Target, a sugar ABC transporter permease from Nostoc: MASTSNVQITIALQEPGLDDDELQDQTQRLLQQMLELDEVEDASLYREAEAPEGSKSLTGLAVGWLTTQVNAKNIKALMGFLGDRLGNKTIELEIESNGKKLKVKASSRQELEAAIEAAQKFVAG

Starting nanobody, numbered sequentially along its chain: QVQLQESGGGLVQAGGSLRLSCAASGSVFNIRRMGWYRQAPGKQREFVAISTRQSAAVAGSVKGRFTISRDNAKNTVYLQMNSLEPEDTAVYYCNVKAGETDYWGQGTQVTVSA

Computed backbone of the complex, before any changes:
Amino acid sequence: MASTSNVQITIALQEPGLDDDELQDQTQRLLQQMLELDEVEDASLYREAEAPEGSKSLTGLAVGWLTTQVNAKNIKALMGFLGDRLGNKTIELEIESNGKKLKVKASSRQELEAAIEAAQKFVAG
Amino acid sequence: QVQLQESGGGLVQAGGSLRLSCAASGSVFNIRRMGWYRQAPGKQREFVAISTRQSAAVAGSVKGRFTISRDNAKNTVYLQMNSLEPEDTAVYYCNVKAGETDYWGQGTQVTVSA
């Protein structure tokens, strides 16, 4: 994508009570929901080779990880969607825009709302 | 103005297979997503499968049995349905998002007998 308006977001879910298969099933359900959103340009599961060291893997995919491309105008809507689905779960986000990266971790609704606000400011500039 | 032509439905015995096709024609320049939904009598339409440029997903209830694929040169999406069960009986609808507009096929009946 040549447009500077697209943002790549990498999402890692953490759920201590789930085994790897259960966590990856949850991640695939999230992927399905994201692919149905008008605000999402595309999304996919994340490859093990690109994940941080120590990430668990099933069939070459990093467990609990996905990535998405979203137009910058839709970042607020995507973060609201994530807040609605994941507000009490621990998640890690990496947002890449204009060659810069922002990493945030949230494990409560309050922390996720703060992460949403930081992401909006980061994308705006 | 996208027109959708669905085919491949029909009657099949449990354990059998069908392949659905949906070909898009007309103004197909910005097809973002192609997918399949289904609706059984008295139920709401439900997601079955989606294909995007980078990814594909199927509903949990059909995982391992249904596979989505597409031929971008023909603007055609396929749903391979294996190990069919009576619970898969429904009208299957093709959905195509081109630009910001969703287009829907007229639906094709799939009936799975015990």

The structures and binding effects described here, however plausible, were computed rather than measured.

## Variant 1: R33I and Q54N

R33I changed a CDR1 arginine that hydrogen-bonded to the target backbone at L35, E36, L37 and V40. Q54N shortened a CDR2 glutamine that lay against target D42 and bonded to it through its own main chain. The pair was predicted to bind far more weakly than the starting design, and could not be placed reliably on the target. Isoleucine cannot replace arginine's side-chain hydrogen bonds, a likely cause, although the two substitutions were not separated.

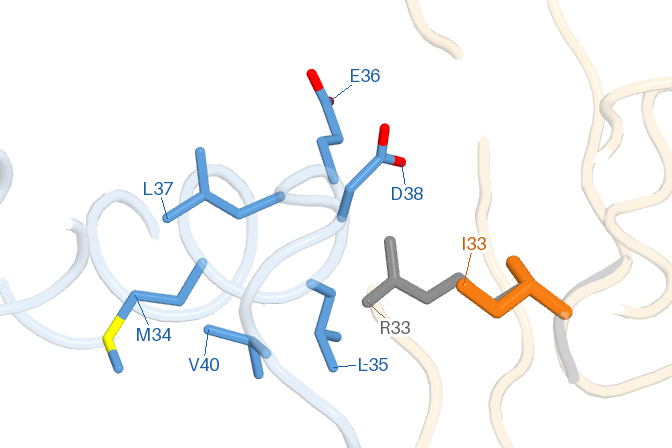
R33I laid onto the earlier pose, with the old side chain gray, the new one orange, and target residues M34 to D38 and V40 blue. The close-ups each come from a single predicted structure, whose polar contacts are dashed; only those that persist from model to model count as bonds in the text.

## Variant 2: D102N

In CDR3, D102N neutralized an aspartate that sat close to another acid, target D38. The substitution was predicted to be advantageous, and this variant became the running best. N102 hydrogen-bonded to target D38, and binder K97 gained a bond to that residue's backbone. An amide of nearly the same shape had probably turned a repulsion into a useful contact.

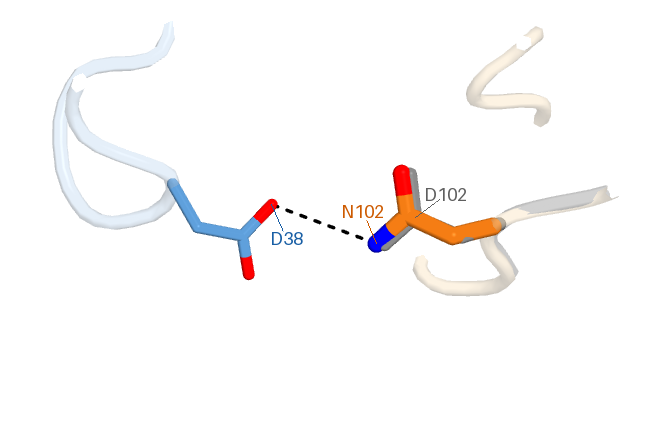
D102N beside target D38, with the old binder laid onto the new pose.

## Variant 3: I50L and V58L

Two CDR2 residues became leucine: I50, which rested on target L35, and V58, which only grazed target Q32. This variant was predicted to bind more weakly than the running best. Each leucine kept its predecessor's contact, and binder R32 gained packing against target E41, so the contacts did not explain the decline.

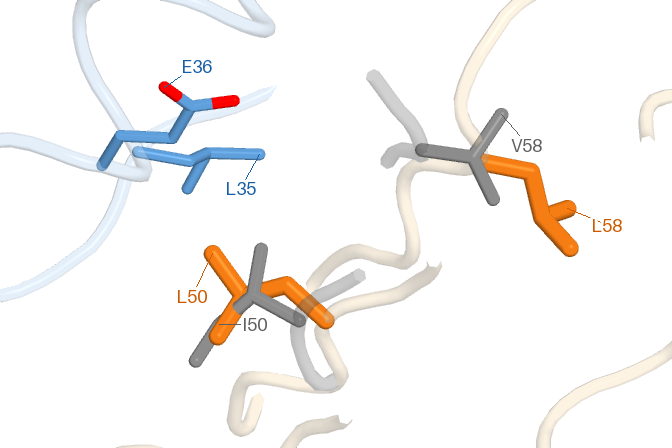
I50L and V58L, shown with target L35 and E36.

## Variant 4: R32T and R33T

Threonine replaced both CDR1 arginines. In the running best, R32 formed a salt bridge with target E41, while R33 bonded to the backbone of target L35, L37 and V40. The change was predicted to be severely damaging, and no dependable binding mode emerged. Short, neutral side chains presumably lacked the reach and charge for these interactions, though neither substitution could be blamed individually.

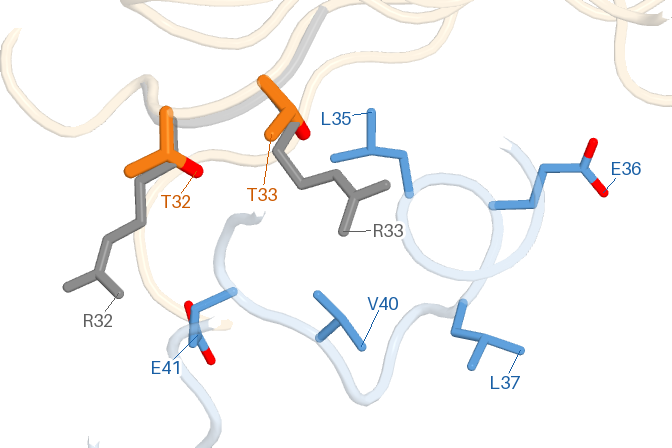
R32T and R33T laid onto the earlier pose, with target L35, L37, V40 and E41.

## Variant 5: S55K

S55K put a long, charged side chain in place of a CDR2 serine that touched target L35 and hydrogen-bonded to the backbone of target A43. Much weaker binding was predicted, and the nanobody's placement became uncertain. A serine so close to the target's main chain probably occupied a space too tight for lysine.

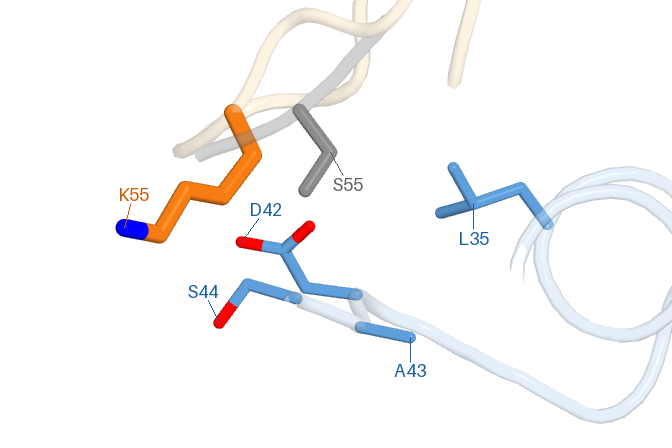
S55K with target L35, D42, A43 and S44.

## Variant 6: I50M

Binder I50, the CDR2 residue lying against target L35, was changed to methionine. This was predicted to be damaging, and the modelled complex was too uncertain to read new contacts from. Methionine is also hydrophobic, but longer and more flexible, so the compact, β-branched shape of isoleucine may have mattered.

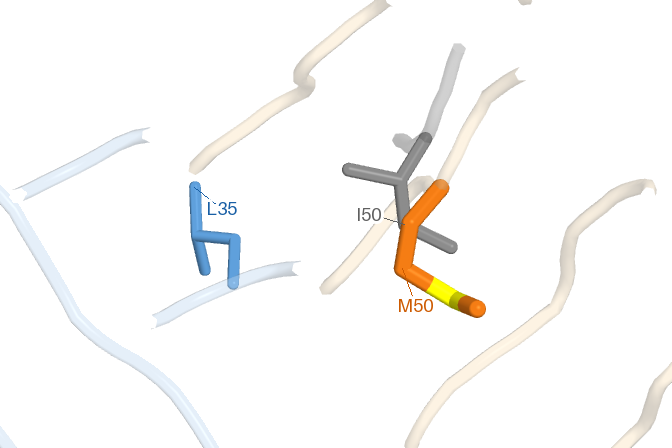
I50M next to target L35.

## Variant 7: R33V and Q54K

R33V removed the arginine that bonded to the target backbone at L35, L37 and V40. Q54K replaced the glutamine that contacted target D42 and, in the running best, also hydrogen-bonded to target S44. Together they were predicted to bind far more weakly, with no trustworthy arrangement of the two chains. As in variant 1, a nonpolar residue at binder position 33 was a plausible cause, but the accompanying substitution clouded the comparison.

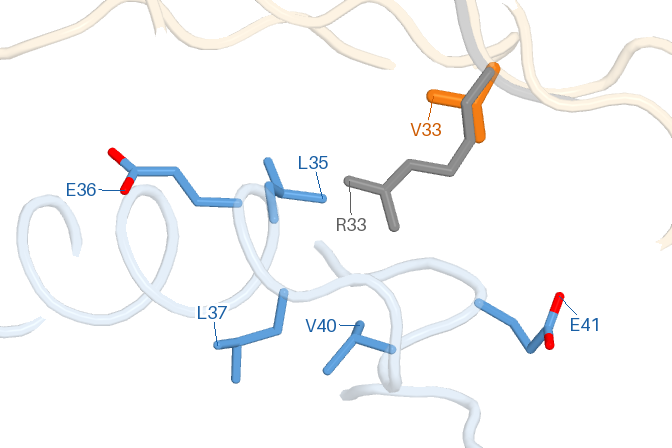
R33V laid onto the earlier pose, near target L35, E36, L37, V40 and E41.

## Variant 8: R33L

Here R33 alone was replaced, with leucine taking the spot from which arginine had bonded to the backbone of target L35, L37 and V40. The substitution was predicted to be highly damaging and left the binding geometry unresolved. This stretch of the target runs from the end of a helix into a loop, where backbone carbonyls tend to lack partners. A hydrocarbon side chain would cover such groups without satisfying them.

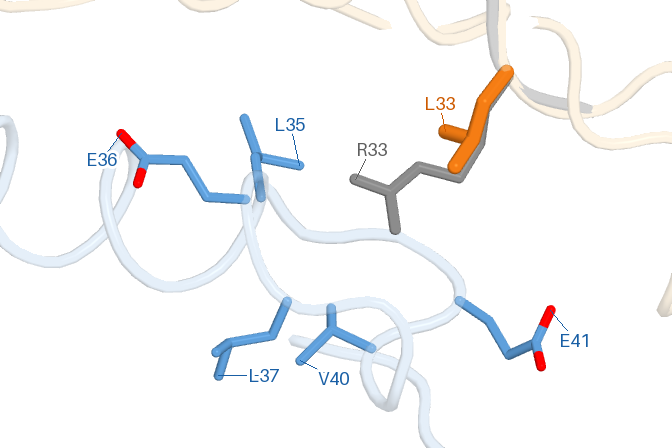
R33L laid onto the earlier pose, with target L35 to L37, V40 and E41.

## Variant 9: R33K

R33K exchanged the same backbone-binding arginine for lysine. The variant was predicted to bind more tightly and became the running best, carrying D102N with it. K33 kept the bonds to target L35, L37 and V40. Binder R32 gained a bond to the backbone of target D38, and framework Y37 one to target E36, while the bonds from binder Q54 to target S44 and from binder K97 to the target D38 backbone disappeared. The site apparently favored a positively charged donor, and lysine's compact ammonium group may have fitted among the carbonyls better than a broad guanidinium.

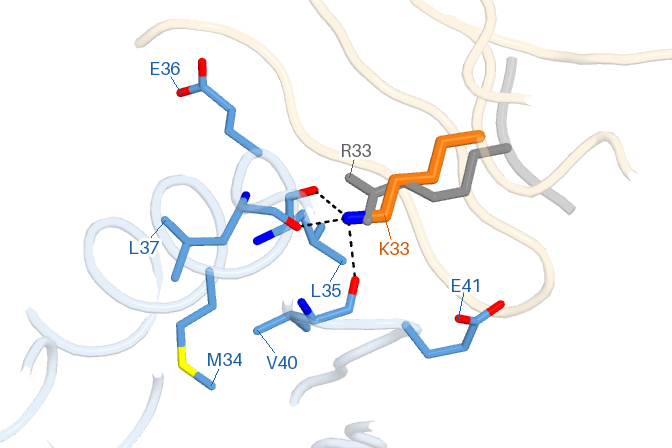
R33K with target M34 to L37, V40 and E41.

## Variant 10: T52R

In CDR2, T52R replaced a threonine that hydrogen-bonded to target D42. Binding was predicted to be weaker. R52 lay across target L35 and D42 and reached the backbone of target L35, L37 and V40, the site used by binder K33. K33 lost its bonds to target L35 and L37 and formed a salt bridge with target D38 instead. The two cations seemed to compete for one site.

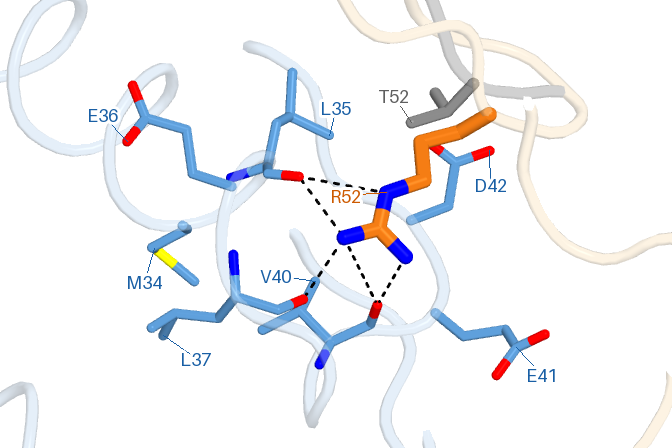
T52R with target M34 to L37 and V40 to D42.

## Variant 11: T52S and A57V

T52S trimmed a methyl group from the threonine bonded to target D42, and A57V enlarged a CDR2 alanine that touched target Q32. The pair was predicted to be advantageous and joined D102N and R33K in the running best. S52 kept the hydrogen bond, while V57 spread over L31, Q32 and L35 on the target helix. Binder R32 gained a bond to the target V40 backbone and binder Q54 regained target S44, although binder S55 lost touch with target L35. Fuller hydrophobic coverage of the helix was an attractive explanation, but neither substitution was tested alone.

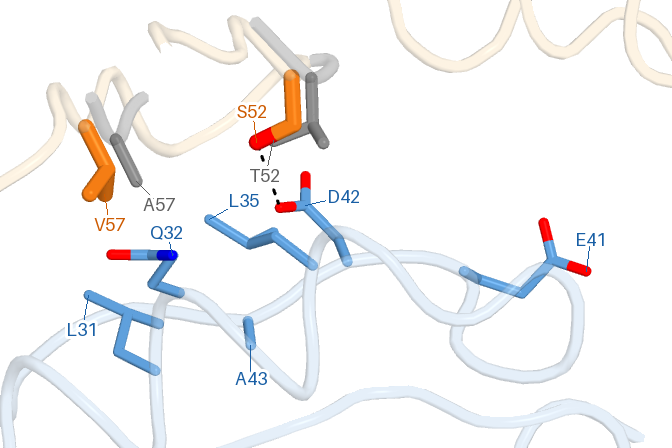
T52S and A57V with target L31, Q32, L35 and D42.

## Variant 12: Q54S

Q54S shortened the glutamine that leaned on target D42, bonded to it through the main chain and also reached target S44. It was predicted to be tolerated, with essentially unchanged binding, and was not carried forward. S54 kept the main-chain bond and added a side-chain bond to target D42. That may have offset the loss of the glutamine's other contacts and of the main-chain bond from binder R53 to target D42.

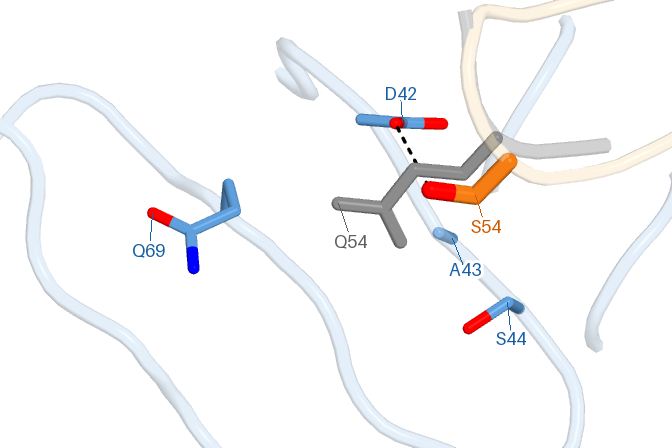
Q54S with target D42, A43, S44 and Q69.

## Variant 13: S55T

S55T added a methyl group to the serine bonded to the backbone of target A43. Predicted binding stayed about the same, so the running best kept its serine. T55 preserved that bond, touched target L35 and bonded to target D42, while binder R32, Q54 and K97 gave up contacts with target V40, S44 and E36, respectively. Gains and losses apparently balanced, and a small hydroxyl residue could be accommodated where lysine had fared poorly.

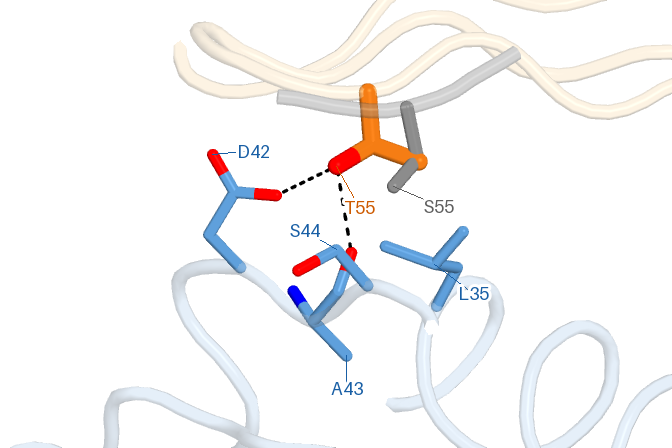
S55T with target L35 and D42 to S44.

## Variant 14: I50V and S52L

I50V shortened the side chain resting on target L35, and S52L replaced the hydroxyl bonded to target D42 with a bulky hydrophobic group. The variant was predicted to bind much more weakly. The nanobody adopted a different pose, with L52 against target D21 and D25 and V50 just brushing target D21. Reduced packing, a lost hydrogen bond or crowding could each have disfavored the original site.

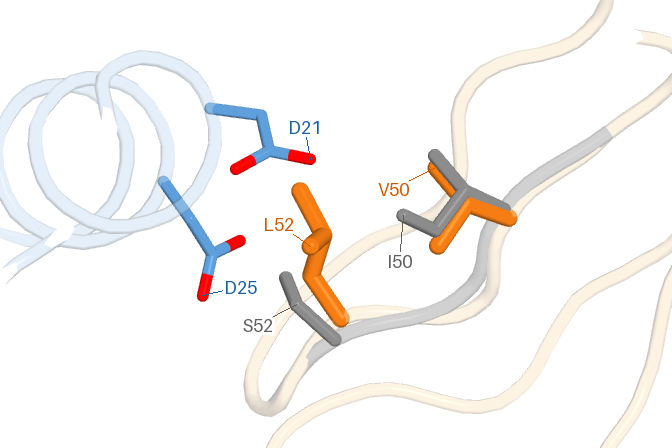
I50V and S52L near target D21 and D25, with the old binder laid onto the new pose.

## Variant 15: R53N and V57N

Asparagine replaced both R53, whose main chain bonded to target D42, and V57, which covered target L31, Q32 and L35. These CDR2 substitutions were predicted to be strongly damaging. N53 retained the main-chain bond, but N57 touched only target Q32, and binder Q54 lost its bond to target S44. Losing contact with the target leucines was the likelier cause, though a contribution from removing the arginine's charge could not be excluded.

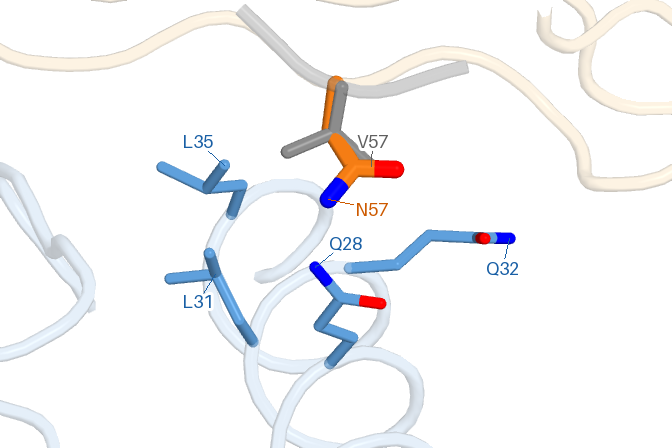
V57N with target Q28, L31, Q32 and L35.

## Variant 16: R53S and S55D

R53S shortened the residue whose main chain bonded to target D42, and S55D put an acid where serine had bonded to the target A43 backbone. The prediction was for weaker binding. The pose shifted, with D55 contacting target S44 and L45 and forming a salt bridge with target R47, while S53 added a side-chain bond to target D42. Despite some new packing elsewhere, binder R32 lost its bonds to target V40 and E41, and binder Y37 its bond to target E36. The new interactions probably did not repay the cost of moving the interface.

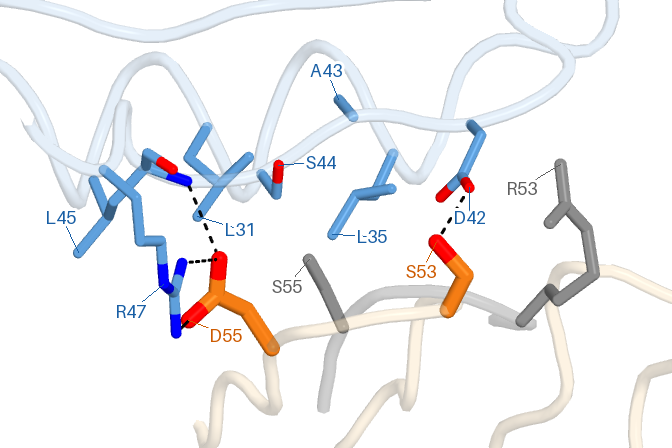
R53S and S55D with target L31, L35, D42 to L45 and R47.

## Variant 17: N102Y

N102Y placed an aromatic ring at the CDR3 position that hydrogen-bonded to target D38. This variant was predicted to bind far more weakly. Y102 still bonded to target D38 and also lay against it, but binder K97 traded its contacts with target E36 for a bond to the target D38 backbone, and binder R32 lost its bond to target V40. The ring may have displaced its neighbors, although these changes only partly explained so large a decline.

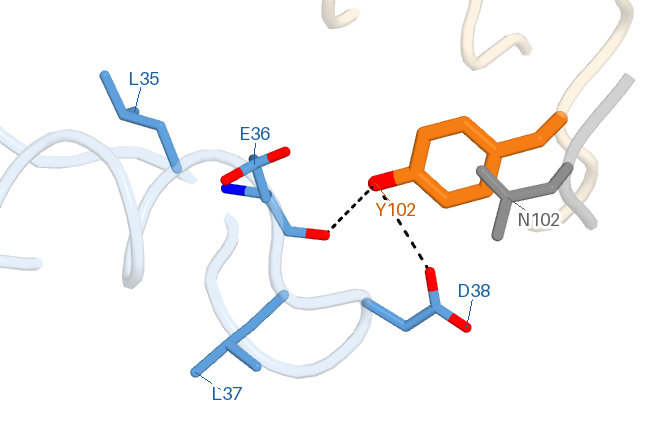
N102Y with target L35 to D38.

## Variant 18: S52Q

S52Q lengthened the CDR2 side chain bonded to target D42 while keeping it polar. It was predicted to be severely damaging, and no convincing pose was found. Since glutamine can also make hydrogen bonds, size was the likely problem, consistent with the variants carrying arginine or leucine here.

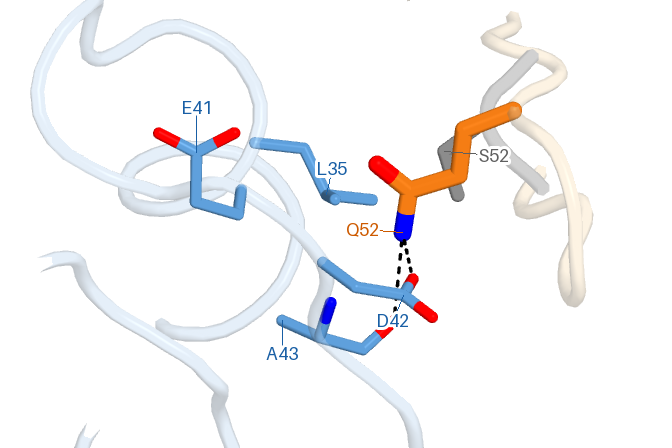
S52Q with target L35 and E41 to A43.

## The best design and what the target favors

The best design overall was variant 11, which carried R33K, T52S, A57V and D102N. It was predicted to bind far more tightly than the starting nanobody, with moderate confidence in its modelled interface.

Its sequence: QVQLQESGGGLVQAGGSLRLSCAASGSVFNIRKMGWYRQAPGKQREFVAISSRQSAVVAGSVKGRFTISRDNAKNTVYLQMNSLEPEDTAVYYCNVKAGETNYWGQGTQVTVSA

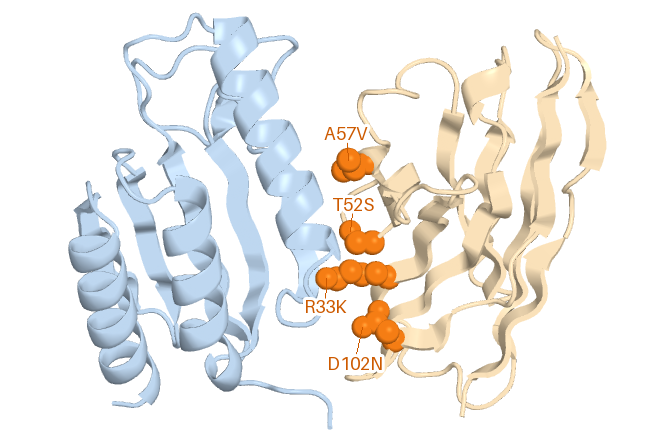
The whole final complex, with the target pale blue, the binder pale orange and the side chains that differ from the start as orange spheres.

The predictions favored a binder that met the end of the target helix and the following acidic loop with positive charges and hydrogen-bond donors. The clearest case was binder position 33, where lysine, and less effectively arginine, engaged the backbone of target L35, L37 and V40. Around it, binder R32 paired with target E41, K97 with target D38, and Y37 with target E36. At binder position 102, facing target D38, a small neutral amide was preferred to an acid or an aromatic ring. Binder F47 against target Q32 and E36, and a salt bridge from binder E100 to target K73, completed the interface but were never varied.

In CDR2, the predictions favored hydrophobic residues toward the target helix and small polar ones toward the target strand. Isoleucine at 50 and valine at 57 covered the patch around target L31 and L35, while serine or threonine at 52 and 55 suited target D42 and A43. Binder positions 53 and 54 bonded through their main chains, and 54 accepted serine as readily as glutamine.

The changes to avoid, by these predictions, were an uncharged residue at binder position 33, long side chains at 52 or 55, methionine at 50 and tyrosine at 102. Paired substitutions also cast doubt on leucine or valine at 50, an acid at 55 and a polar residue at 57. New contacts, even salt bridges, brought no predicted gain when they disturbed the CDR1 interactions already in place.